Scientist: The target is 7,8-dihydroneopterin aldolase from Actinomycetes, with this sequence: MSRPLVADLISLTGLRVRAHHGVYPQERERGQEFVIDIVMHCDTTAAARCDNLAHTIDYVRVTREVVAIAAGEPVNLIETLAERIARRVLAQDFVDKVDVTVHKPGADVGASVDDVCVTIHRERATSG

The binder is a nanobody, and each chain is numbered sequentially. It starts as: EVQLVESGGGLVQPGGSLTLSCAASGSLFGVFFRAWYRQAPGKKRELVAGIDKSSNADYADSVKGRFTISRDNAKNSVYLQMNSLRAEDTAVYYCAVIFERQDYSIHWGQGTLVTVSS

Predicted starting complex, target first:
């Protein structure tokens, strides 16, 4: 009998990257801090039963690959950055779905706000 | 400030091989990741291969089994051995260094052109 409405979660929270994403020249020249949160939906049962790294997400590798995207080629929109991160994370073994949040706390929105962020939810596409 | 110099690009036929080199001068203190990115015409720059300070290597799916990244710490250099080259590997290849200190900032080389054409 299948269990639950909700998968197990592995999270990387607060990955801080200085990068040059944005549409404005100042953003492209000076850069700013972005903060990335990643929640990977998975099944941890096999890894826990066998106490075996081979059966779980390699979150050290996920971190390296996310840093390579986020620090890499600048994009205009944080939505675009989030999408690219999600695609790379879903390419990892054992990741069924991913939630990616990209924070842009330095964004100037013409009002006093603590943060501007985007959260996206993506799942592995079926073969085909 | 770190400076990166790529070499080894050129014209090669499909199925051929090339080795790219990237020599670094200046301080590599706090290096998180050394990497090769590429930019094909009309496309964004994408990660091809990277190697961390413990020599763990990551590869784009499109190059796994064909490309190998390695490093020589005595020469402050990284290499990309490219085998079984295909037309879609045509791109400008950029060496990069990502520093863990200062929020994973990246420094780019100037790029070297690889053309795979019959």

Where do the two meet?

Colleague: The nanobody covers a target helix running through Arg61, Arg64, Glu65, Val67, Ala68 and Ala71, and its framework reaches the following loop at Gly72 and Glu73. Its CDR3 loop also lies along the target strand from Leu15 to Arg18, near Glu33. All structures and binding changes here are computed, with no confirmation by measurement.

Scientist: What does Asp103Glu do in the binder's CDR3?

Colleague: It is predicted to improve binding, and this design becomes the template. Both side chains rest against target Arg16, Val17 and Arg18, close to the like-charged Glu33. Asp103 makes a backbone hydrogen bond with Arg18, whereas Glu103 forms a salt bridge with it, probably helped by its longer reach.

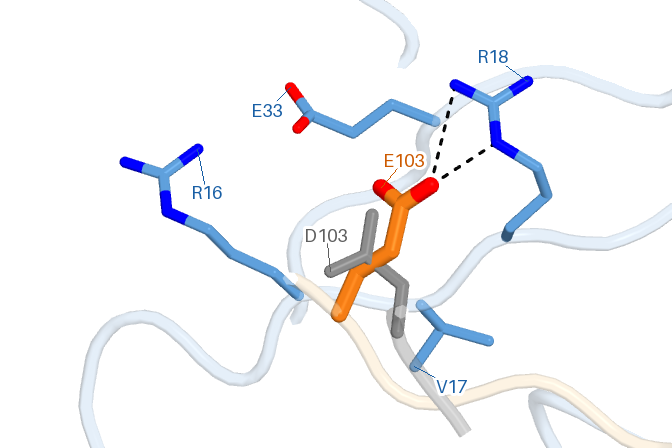
Asp103Glu is shown with the old side chain gray, the new one orange, and target Arg16, Val17, Arg18 and Glu33 blue. These views use one predicted model apiece and draw its polar contacts as dashes; some don't hold up in repeat predictions, and the text doesn't count them.

Scientist: And Tyr104Val + Ser105Arg, next door?

Colleague: Predicted binding is greatly reduced. In the template, Tyr104 pairs its backbone with target Arg16 and Arg18 and lies against Val17 and Val67, linking strand and helix, while Ser105 only grazes Arg18. Valine may be too small to span that gap, but the design has no reliable pose, and either mutation could be responsible.

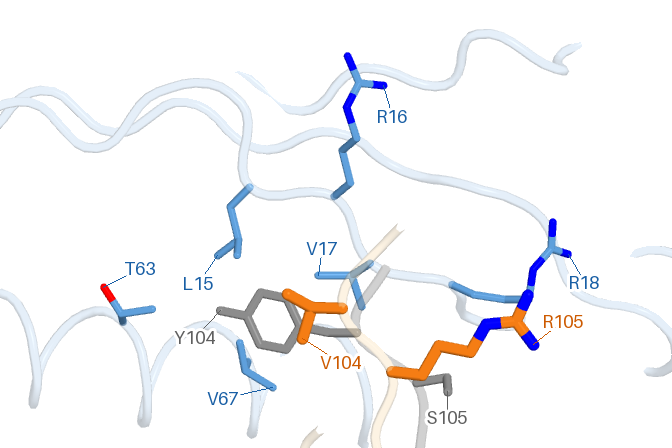
Tyr104Val + Ser105Arg appears beside target Leu15 to Arg18, Thr63 and Val67.

Scientist: How does Asp52Trp + Glu103Arg fare?

Colleague: It is predicted to destabilize the complex severely. The pair removes the acids that bridge to target Arg64 from CDR2 and to Arg18 from CDR3. A bulky ring and a positive charge plausibly suit those arginines poorly, though where the new side chains sit is uncertain.

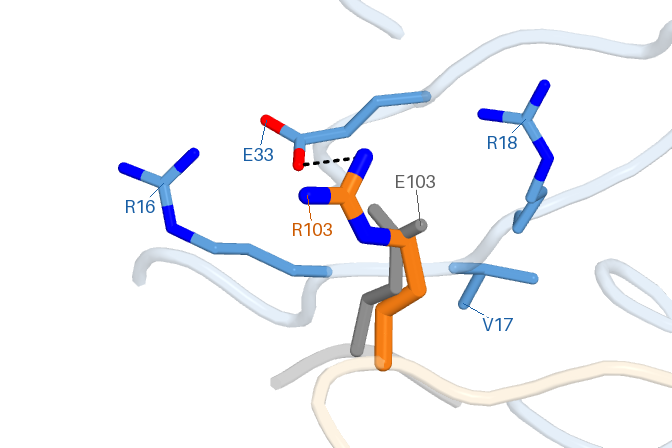
Glu103Arg, from this pair, is drawn with target Arg16, Val17, Arg18 and Glu33.

Scientist: What about Glu103Gln + Tyr104Asp?

Colleague: The modelled interface deteriorates sharply, leaving no dependable pose. Glutamine lacks the charge for the salt bridge to target Arg18, and aspartate would bring a charge to the nonpolar Val17 and Val67. Both could contribute.

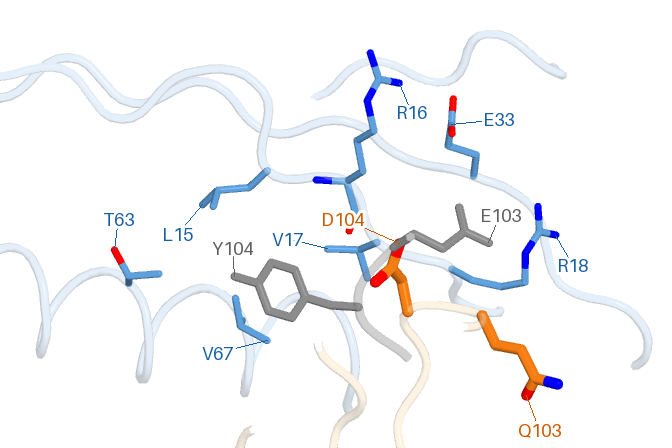
Glu103Gln + Tyr104Asp is laid onto the template's pose, near target Arg16, Val17, Arg18, Glu33 and Val67.

Scientist: What happens with Tyr104Gln alone?

Colleague: That design is predicted to bind far worse and cannot be placed with confidence. Here the loss traces to position 104 itself. Glutamine could in principle make the same backbone hydrogen bonds, so I infer that the ring's packing on target Val17 and Val67 helps hold the loop in place.

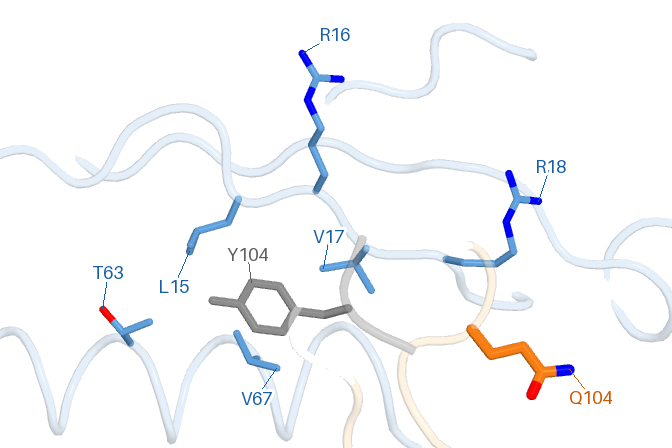
Tyr104Gln is overlaid on the template's pose, with target Leu15 to Arg18, Thr63 and Val67.

Scientist: And a hydrophobic side chain there, Tyr104Leu?

Colleague: It is predicted to impair binding heavily, again without a trustworthy pose. Nonpolar character alone seems insufficient for the target's valines. Tyrosine's flat shape, length or hydroxyl may matter.

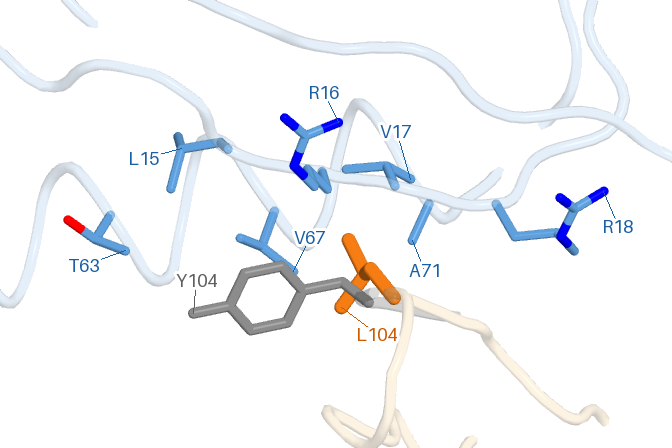
Tyr104Leu is placed on the template's pose, among target Leu15 to Arg18, Thr63, Val67 and Ala71.

Scientist: What comes of Phe32Thr + Asp58Arg, in CDR1 and CDR2?

Colleague: Predicted binding falls steeply, and the pose is unresolved. The template's Phe32 leans on target Arg64 and Val67, and its Asp58 forms salt bridges with Arg61 and Arg64. Threonine offers less packing surface and arginine would face like charges, but this design cannot separate those effects.

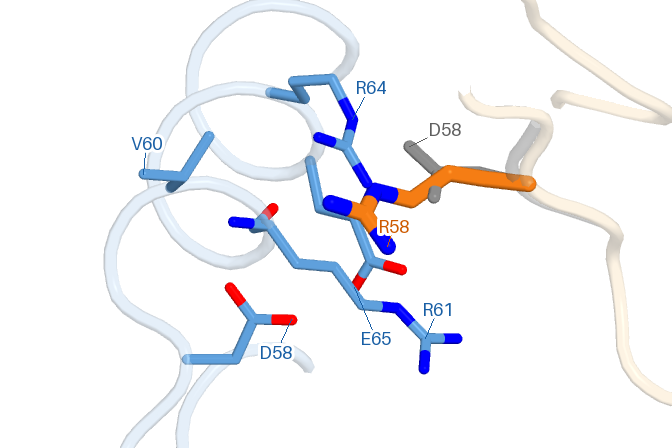
The binder's Asp58Arg is laid onto the template's pose, near target Val60, Arg61, Arg64 and Glu65.

Scientist: How about Ile98Tyr + Tyr104Phe?

Colleague: This pair is predicted to destabilize the complex greatly, with no clear placement of the binder. Ile98 in CDR3 sits against target Val67 and Ala68, where tyrosine might be too large. Phenylalanine keeps the ring at 104 and drops the hydroxyl, but with both mutations present I cannot say whether that hydroxyl is needed.

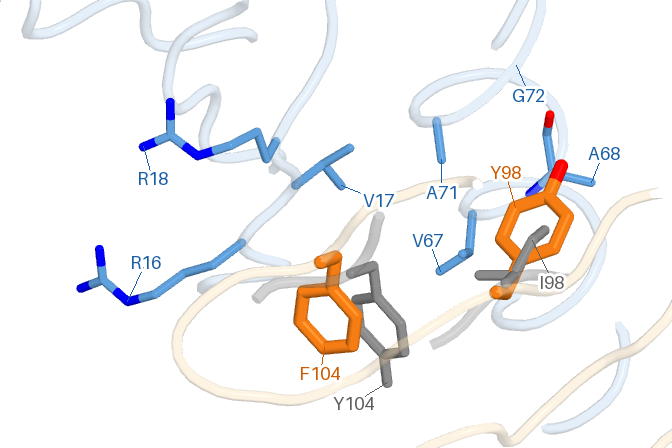
Ile98Tyr + Tyr104Phe is superimposed on the template's pose, beside target Arg16 to Arg18, Val67, Ala68 and Ala71.

Scientist: What does Asp58Tyr do?

Colleague: The modelled interface deteriorates. The binder's Asp58 lies close to the negative target Glu65, and tyrosine replaces that repulsion with packing. However, it gives up the salt bridges to Arg61 and Arg64, which appear to be worth more.

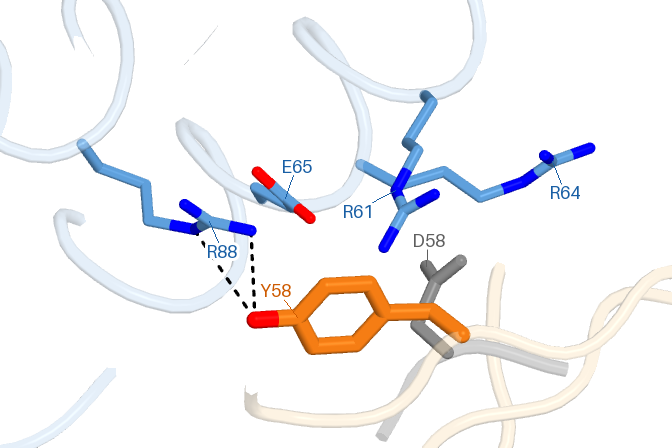
Asp58Tyr is shown with target Arg61, Arg64, Glu65 and Arg88.

Scientist: And Glu103Arg by itself?

Colleague: Predicted binding is reduced. Arginine gains a salt bridge to target Glu33, but loses the one to Arg18 and brings its positive charge against Arg16 and Arg18. As at position 58, complementing the target's arginines seems to count for more than accommodating the neighbouring glutamate.

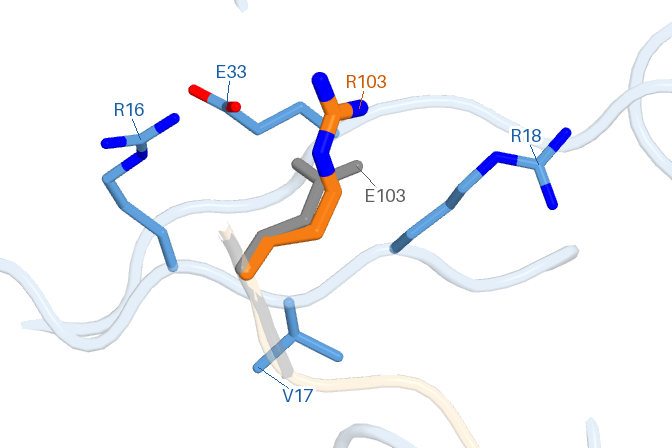
Glu103Arg appears among target Arg16, Val17, Arg18 and Glu33.

Scientist: What about Gln102Gly, also in CDR3?

Colleague: It is predicted to stabilize the complex, so it joins Glu103 in the template. Gln102 only brushes target Arg16, whereas Gly102 hydrogen-bonds to it through the backbone. Glycine's flexibility may let the loop settle into that bond, although the binder's Glu103 stops packing against Val17.

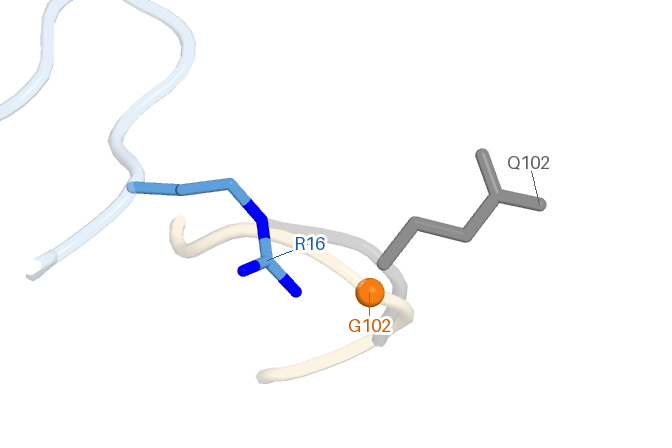
Gln102Gly is drawn next to target Arg16.

Scientist: How does Phe32Lys turn out?

Colleague: The design is predicted to bind much worse. Phenylalanine covers target Arg64 and Val67, while lysine finds no lasting contact, perhaps because a positive charge suits neither. The whole pose also shifts. Binder Tyr37 loses its hydrogen bond to Ala68, Asp52 its packing on Arg64, and Asp58 its salt bridge to Arg61. New packing against target Ala68, Glu65 and Arg61 apparently does not compensate.

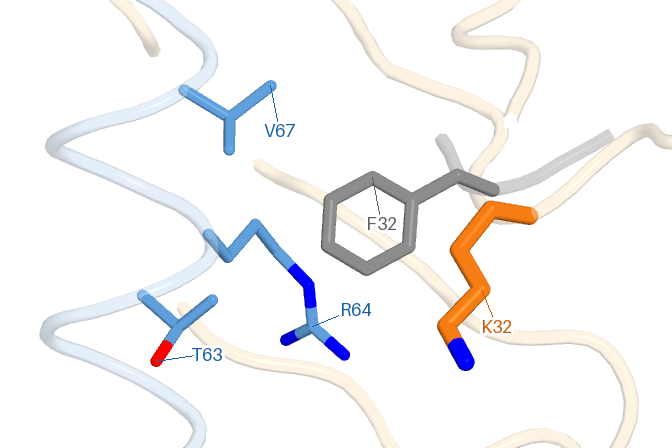
Phe32Lys is shown beside target Thr63, Arg64 and Val67.

Scientist: And Phe33Leu + Ser54Asp?

Colleague: The modelled interface improves, and both mutations enter the template. In CDR1, Phe33 presses on target Arg64, while leucine only skims Arg64 and Ala68. Position 54 in CDR2 has no persistent contact before or after. Binder Asp58 gains packing against Glu65, but the contacts do not clearly explain the gain, and neither mutation can take the credit alone.

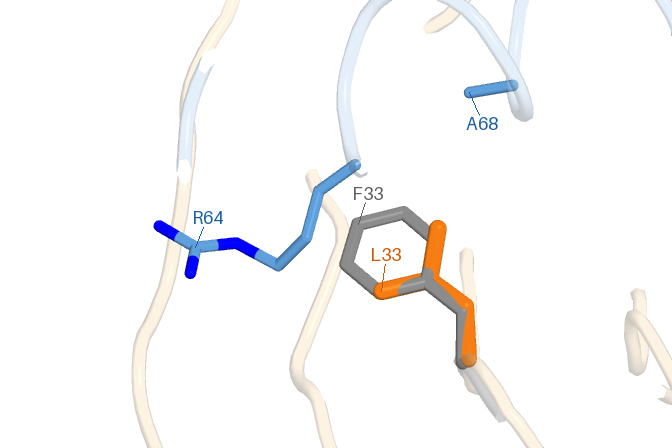
Phe33Leu appears with target Arg64 and Ala68.

Scientist: What does Phe29Asp do in CDR1?

Colleague: Predicted binding is essentially unchanged, so the template keeps Phe29. Neither side chain holds a contact with the target, which probably explains why such different chemistry is tolerated.

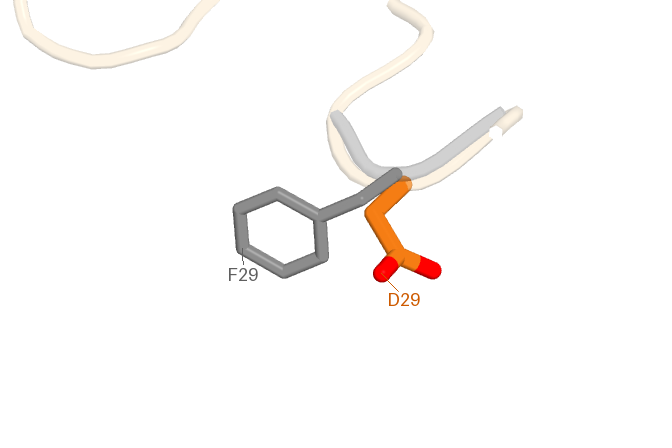
Phe29Asp is shown with no target residue near enough to draw.

Scientist: What about Asp58Ser + Tyr104Asp?

Colleague: Together they are predicted to impair binding severely, and no convincing pose emerges. Serine cannot keep the salt bridges to target Arg61 and Arg64, and aspartate removes the ring from Val17 and Val67. Other mutations at each position suggest that both losses matter, though their shares are unknown.

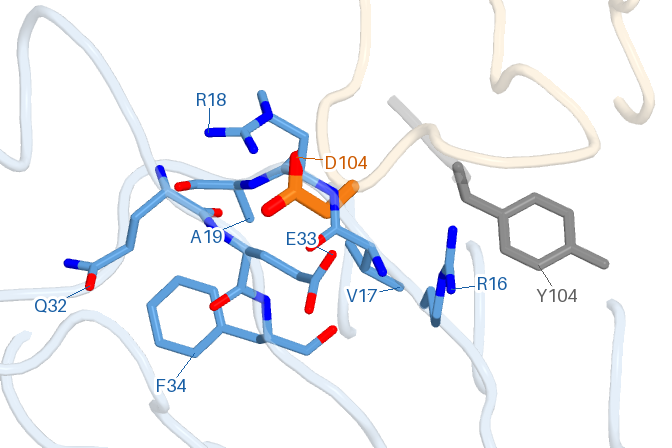
Tyr104Asp is laid onto the template's pose, near target Arg16 to Ala19 and Gln32 to Phe34.

Scientist: Which design is best overall?

Colleague: The one carrying Phe33Leu + Ser54Asp + Gln102Gly + Asp103Glu. It is predicted to bind far better than the start, and its interface is modelled with confidence. Its sequence is: EVQLVESGGGLVQPGGSLTLSCAASGSLFGVFLRAWYRQAPGKKRELVAGIDKDSNADYADSVKGRFTISRDNAKNSVYLQMNSLRAEDTAVYYCAVIFERGEYSIHWGQGTLVTVSS

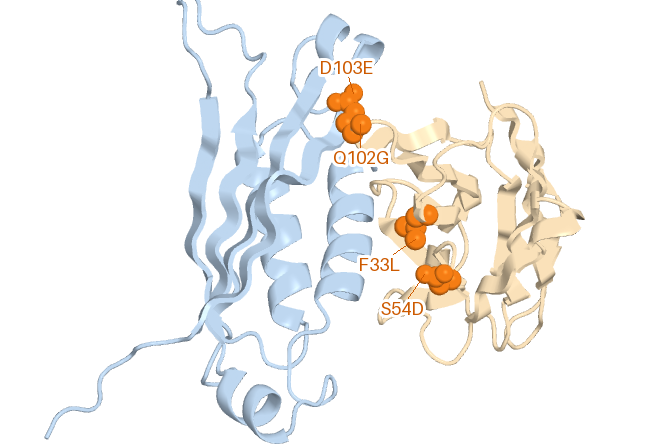
The final complex has the target in pale blue and the binder in pale orange, with side chains that differ from the start as orange spheres.

Scientist: So what does this target want from a binder?

Colleague: The predictions favor acids facing its arginines: binder Asp52 at Arg64, Asp58 at Arg61 and Arg64, and Glu103 at Arg18. They favor aromatic packing around target Val67, from Phe32 and from Tyr104, whose backbone also pairs with the target strand. Glycine is preferred to glutamine at 102, and Leu33 with Asp54 is supported only as a pair.

In the final model, the binder's nonpolar Leu47, Ile98, Ile106 and Trp108 cover the stretch from target Val67 to Gly72, and Tyr37 hydrogen-bonds to the backbone of Ala68. Framework Arg45 and Asp61 form salt bridges with target Glu73 and Arg88, respectively. None of these binder positions is varied alone, so their importance is less certain.

The predictions argue against a positive charge at binder position 32 or 103, against replacing Tyr104 with a smaller nonaromatic residue, and against giving up salt bridges to the target's arginines for a contact with a nearby glutamate.